User: The target is RPB8, a DNA-directed RNA polymerase subunit from the TACK group.

Target sequence: MSKVRLSSVRSDPIFDINILSFESLDRSFEATLEFPKGLIDLKEGMEADLTLGEEGEGDIIMKGVVYKFDDSSRTIEISFHGLLMKLTYSKAAPFKLSQGEEVYLTIKFA

Starting nanobody, numbered sequentially: EVQLLESGGGEVQPGGSLRLSCAASGSIFSRNIMSWYRQAPGKQREWVSTIGYDGRTYYAESVKGRFTISRDNAKNTLYLQMSSLRAEDTAVYYCARNGEVMDGGLYILFYWGQGTLVTVKP

The two are predicted to dock like this:
């Protein structure tokens, strides 16, 4: 579980989808998540607990597959049935994950 | 397995109205977040409207004030009432189930119907 802030909600007009940007409060990682419009009222500045791993409880739960884990570029990429997440970390991977692994994303807003 | 079947499409004159229906099965409908999407020829599928399990509704700007989404949980049916139709509303309209509320929270996973064609005459 990591504390994050929703730093940006951007609409992609070509694909008609939101792109959410999260920054961890300890500045150890950033992430972007493609997210459908109209499911939840999202505002910049919202704080949340974000977890990648086993199934948890939260306001948003998504199941996906880690399709890239590249420690040399410090990048993790996950597909939630076509909704893409890209996580970039500064030193150590914030979550214990392996390429090809099924994972749950859990987001619980404060 | 969630199954979705749309109906109610057809041809209408500009300014006309249509009501689309979507019969759902394979899940507890009252827990579902339901949406309508549409796809015009040669264009990407676009979001039209969503209704939450709690009854809140959301609309794309292009349809706000003209389209009304609703649900009948007793009939496991989603509706889209379309009015003041325009040529740019011509598309195949798809019913979607975006997610389900369960004990652990809101689970996001899409299921799609086959679509129903709406044609607004020039």
């Amino acid at each position: 579980m990591s504390k994050v802030r929703l730093s940006s909600v951007r609409s992609d007009p070509i694909f008609d989808i939101n792109i959410l940007s999260f920054e961890s409060l300890d500045r150890s990682f950033e992430a972007t998540l493609e997210f459908p419009k109209g499911l939840i009222d999202l505002k910049e500045g919202m704080e949340a607990d974000l977890t990648l791993g086993e199934e948890g409880e939260g306001d948003i739960i998504m199941k996906g597959v880690v399709y890239k884990f590249d420690d040399s570029s410090r990048t993790i990429e996950i597909s939630f049935h076509g909704l893409l997440m890209k996580l970039t970390y500064s030193k150590a991977a914030p979550f214990k994950l392996s390429q090809g692994e099924e994972v749950y994303l859990t987001i619980k807003f404060a | 397995e969630v199954q979705l079947l749309e109906s109610g499409g057809g041809e209408v004159q500009p300014g006309g109205s249509l009501r689309l229906s979507c019969a759902a099965s394979g899940s507890i409908f009252s827990r579902n977040i339901m949406s309508w999407y549409r796809q015009a020829p040669g264009k990407q599928r676009e979001w039209v409207s969503t209704i939450g399990y709690d009854g809140r509704t959301y609309y794309a700007e292009s349809v706000k004030g003209r389209f009304t989404i609703s649900r009948d949980n007793a009939k496991n049916t989603l509706y889209l009432q379309m009015s003041s139709l325009r040529a740019e509303d011509t598309a195949v309209y798809y019913c979607a189930r975006n997610g389900e509320v369960m004990d652990g929270g809101l689970y996001i996973l899409f299921y799609w119907g086959q679509g129903t064609l709406v044609t607004v005459k020039p």

All structures and binding outcomes here are computed predictions, not assay results.

What does T50S do in the binder's CDR2?

Reply: It scores about level with the start, which remains the current lead. Like threonine, serine rests against target G38. It adds a hydrogen bond to that residue's backbone, and binder Y58 reaches target D41, but binder L109 loses target H81. These changes may cancel out.

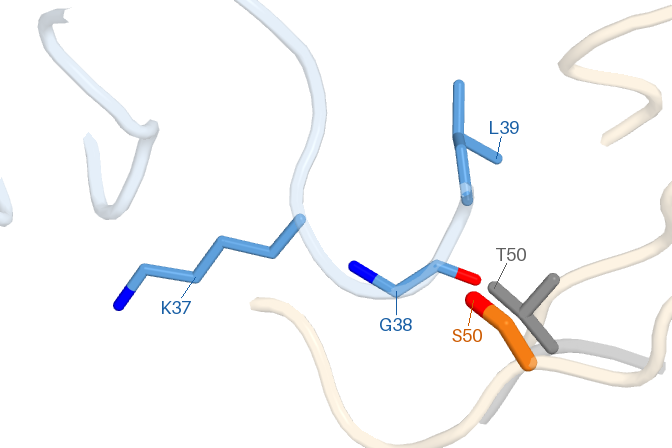
T50S beside target K37, G38 and L39, with the old side chain gray, the new one orange and target residues blue. Only one of the repeated predictions is pictured each time, with dashes for its possible hydrogen bonds; the text goes by what most predictions agree on, which may be fewer bonds.

User: What about Y58N, also in CDR2?

Reply: This candidate is predicted to bind better and becomes the current lead. Asparagine keeps tyrosine's contact with target G38 and hydrogen-bonds to its backbone, while binder I108 loses target L39. The new bond may help, though a similar one brought T50S no net gain.

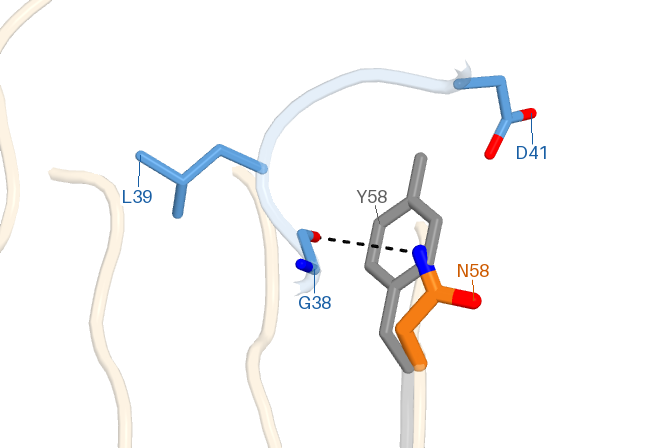
Y58N with target G38, L39 and D41.

User: How does Y107G fare in CDR3?

Reply: It scores far below the current lead. Tyrosine hydrogen-bonds to target E55 and lies against E55 and I61. Glycine has no side chain to do either, which may be why the candidate cannot be placed reliably on the target.

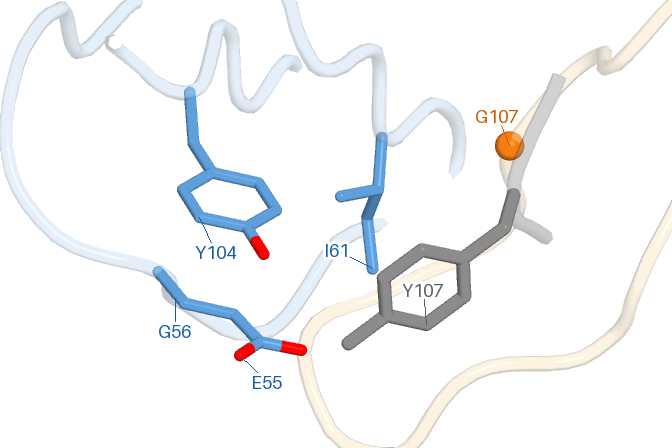
Y107G laid onto the lead's pose, near target E55, G56, I61 and Y104.

User: And I108V next door?

Reply: Predicted binding is far worse. Isoleucine touches target M62, and its backbone hydrogen-bonds to that of I61 in a target strand. Valine is only one carbon smaller, yet no dependable binding arrangement emerges, suggesting that isoleucine's reach matters.

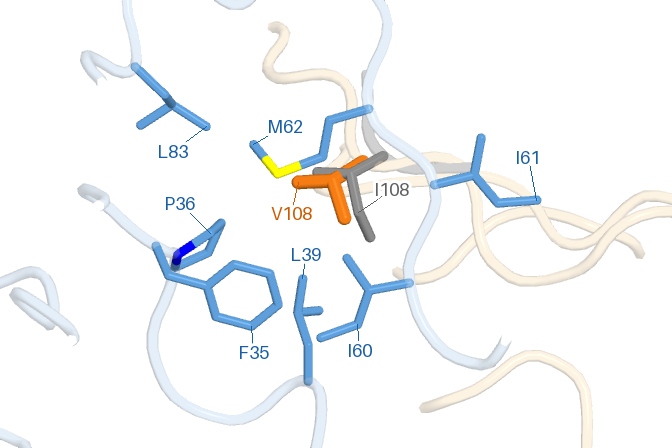
I108V among target residues including F35, P36, I61 and M62.

User: What happens with V101L/G104L/Y107Q in CDR3?

Reply: The combination scores below the current lead. Binder position 101 makes no lasting contact either way. L104 keeps glycine's backbone bond to target G58 and adds contact with target E55, G56 and E57, while binder I108 regains target L39. However, Q107 loses the bond to target E55 and only grazes target I61 and Y104. That loss may outweigh the gains, but no swap is isolated.

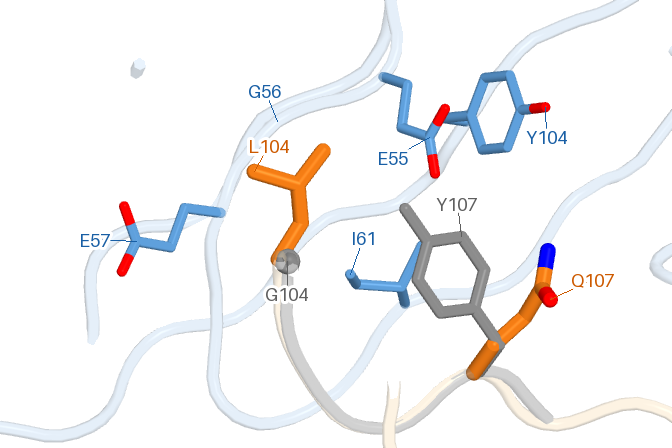
G104L/Y107Q with target E55, G56, E57, I61 and Y104.

User: What does F110I do, further along CDR3?

Reply: It is predicted to bind far better, so the current lead becomes Y58N/F110I. Phenylalanine sits against target P36, whereas isoleucine only brushes target P36 and L83. The contacts do not explain the gain; perhaps the smaller side chain lets the loop settle more easily.

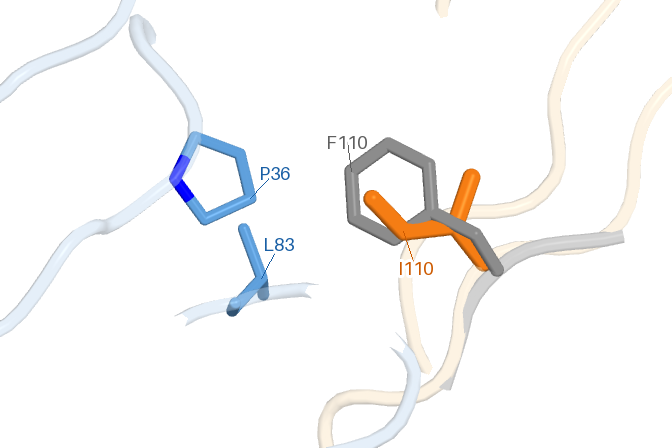
F110I beside target P36 and L83.

User: How about N98Y, early in CDR3?

Reply: This candidate falls far below the current lead. Asparagine nestles against target L39, but with tyrosine the binder's placement is uncertain. The large ring may not fit there.

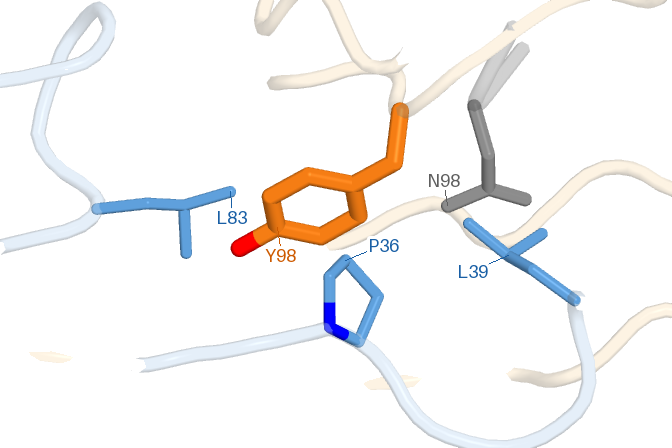
N98Y with target P36, L39 and L83.

User: And L109S in CDR3?

Reply: It is predicted to bind worse. Leucine leans on target H81, which the small, polar serine scarcely reaches. Binder I110 gains contact with target L83, but framework E46 loses target D16. Reduced packing against the histidine is a plausible cost.

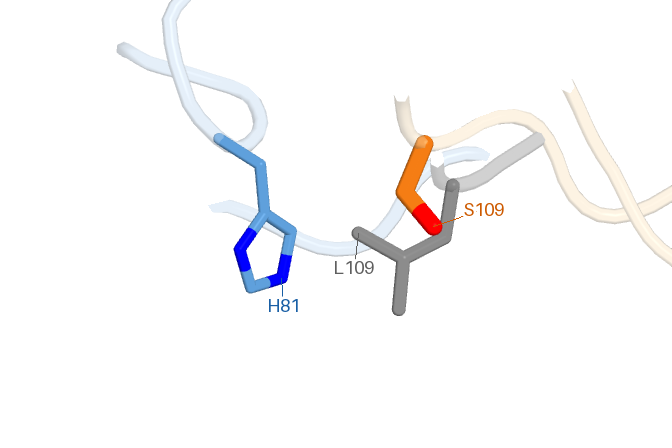
L109S beside target H81.

User: What about L109V?

Reply: Valine scores far below the current lead, so leucine stays. It too only skims target H81, suggesting that hydrophobicity cannot replace length. The contacts do not explain why the drop is larger than with serine.

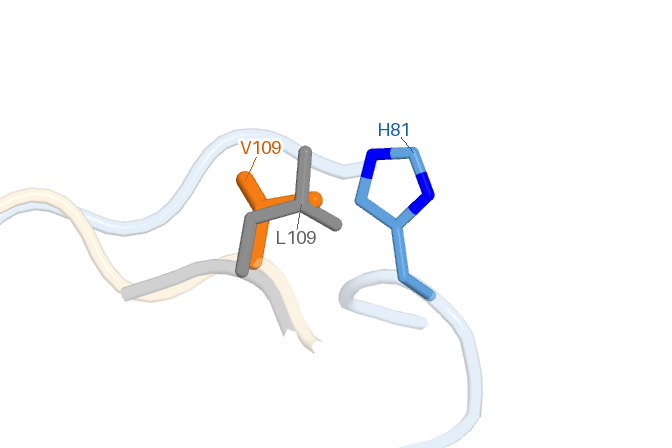
L109V beside target H81.

User: How does T50S/T57K/N58Y fare in CDR2?

Reply: It scores above the current lead, and all three swaps carry forward. S50 adds a hydrogen bond to the backbone of target G38 as position 58 gives one up. The restored Y58 touches target G38 and D41 and hydrogen-bonds to D41. Neither residue at binder position 57 makes steady contact, and binder L106 loses target I40.

Serine and tyrosine may complement each other along this target loop. Still, that pair brought no gain in the T50S candidate, so no single swap can be credited.

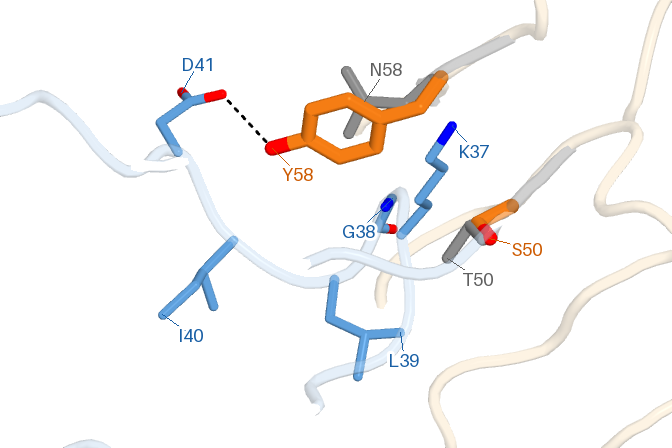
T50S/N58Y along target K37 to D41.

User: What does L106I do in CDR3?

Reply: Modelled binding is far worse. The backbone bond to target I61 survives and another forms with target D59, but binder Y58 loses its hydrogen bond to target D41. Isoleucine's branching near the backbone might shift the fit, though the contacts do not clearly account for so large a drop.

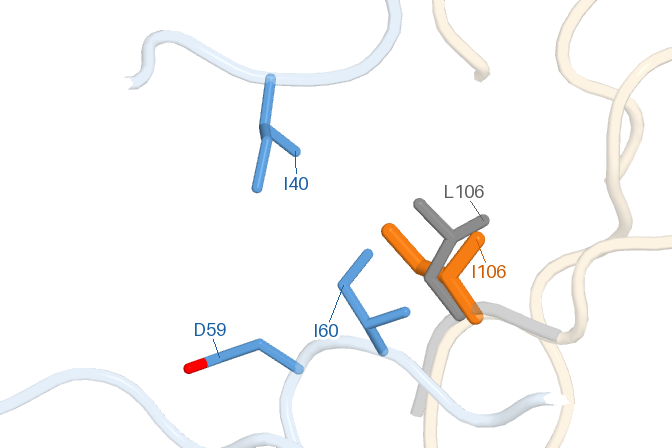
L106I with target I40, D59 and I60.

User: And Y58P in CDR2?

Reply: Proline scores far below the current lead. It keeps contact with target G38 but loses tyrosine's packing and hydrogen bond with target D41, and binder R56 loses its salt bridge to D41. Unlike tyrosine and asparagine, proline offers no side-chain hydrogen bond, and its rigid ring may distort CDR2.

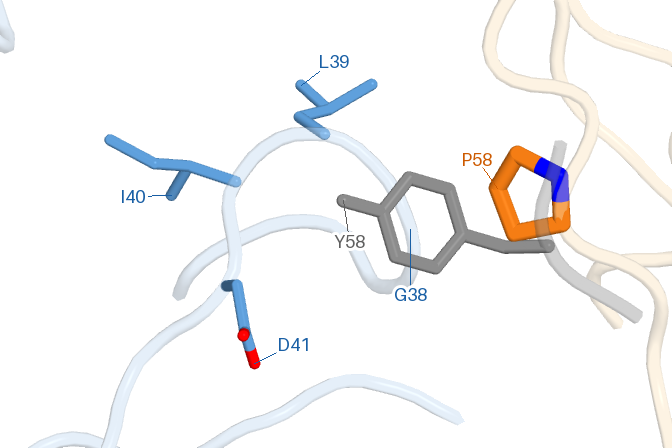
Y58P beside target G38, L39, I40 and D41.

User: What about G104L/Y107Q/I108V in CDR3?

Reply: This candidate is predicted to bind far worse. In the current lead, these positions bond to target G58, E55 and I61, and binder I108 now fits against target F35, P36 and M62. The variant yields no trustworthy complex to compare. I108V was already damaging alone in an earlier lead, so it probably contributes.

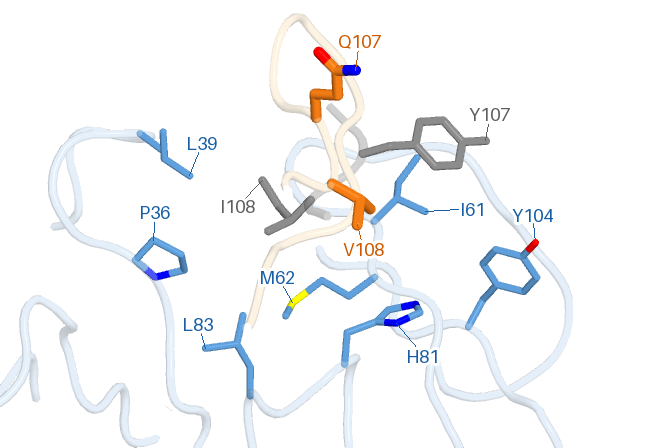
Y107Q/I108V among target residues including P36, I61, M62 and Y104.

User: How does Y107L compare with the current lead?

Reply: It scores far below. Leucine preserves contact with target I61 but loses both the packing and the hydrogen bond with target E55. Together with the glycine and glutamine candidates, this suggests that the site favors a large ring with a polar tip.

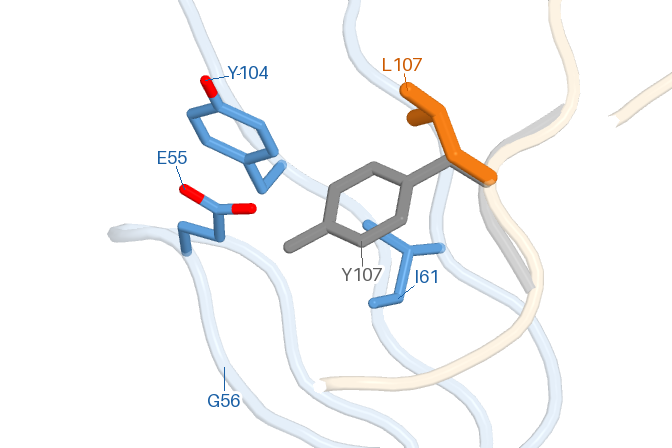
Y107L with target E55, G56, I61 and Y104.

User: What happens with G104N/L106H/L109Q in CDR3?

Reply: It is expected to bind far worse. The original residues supply backbone bonds to target G58 and I61 and contact with target H81, while the variant has no reliably predicted position. Replacing two leucines with polar residues may unsettle the loop, but the swaps' effects cannot be separated.

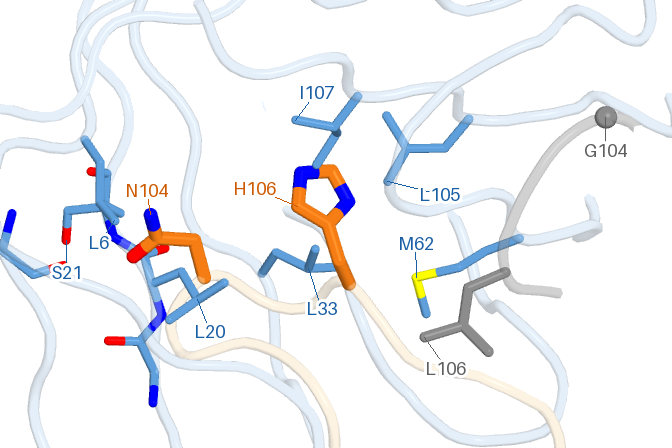
G104N/L106H laid onto the lead's pose, with target residues including I19, L33 and M62.

User: And R56N/N98I/G104Q, across CDR2 and CDR3?

Reply: The set scores far below the current lead. Binder I98 keeps target L39 and adds P36, and binder Q104 keeps the backbone bond to target G58 and adds contact with E57. However, N56 loses arginine's salt bridge to target D41, and binder Y58 loses its hydrogen bond there. A looser hold on D41 is a plausible cause, though any of the swaps could contribute.

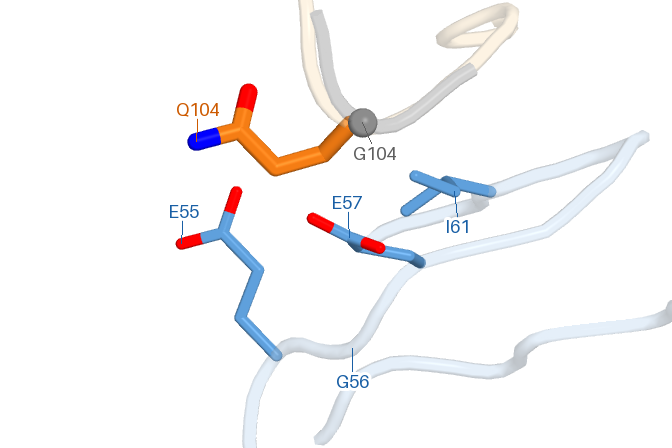
G104Q with target E55, G56, E57 and I61.

User: Which design ranks best overall?

Reply: The one carrying T50S/T57K/F110I, with position 58 back at tyrosine. It is predicted to bind far better than the start, with a confidently modelled interface.

Its sequence: EVQLLESGGGEVQPGGSLRLSCAASGSIFSRNIMSWYRQAPGKQREWVSSIGYDGRKYYAESVKGRFTISRDNAKNTLYLQMSSLRAEDTAVYYCARNGEVMDGGLYILIYWGQGTLVTVKP

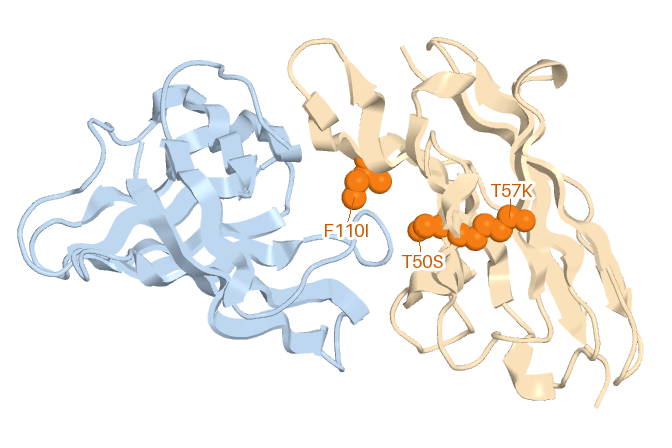
The final complex, with the target pale blue, the binder pale orange and the T50S/T57K/F110I side chains as orange spheres.

User: What does this target want from a binder?

Reply: The predictions favor a CDR3 that pairs backbone to backbone with the target, through binder G104 to target G58 and binder L106 and I108 to target I61. Its preferred side chains are tyrosine at 107 for target E55 and I61, isoleucine at 108 for target F35, P36 and M62, and leucine at 106 and 109, the latter reaching target H81. Compact N98 suits the space by target L39, and isoleucine is preferred to phenylalanine at 110.

In CDR2, they favor a hydrogen bond to the backbone of target G38, here from S50, with positively charged R56 and Y58 engaging target D41. Binder I33 adds contact with target L39, and framework E46 and W47 meet target D16.

They disfavor shorter side chains at binder positions 107 to 109, isoleucine at 106, tyrosine at 98 and proline at 58. Extra contacts alone are a poor guide, since several candidates gain them and still score lower.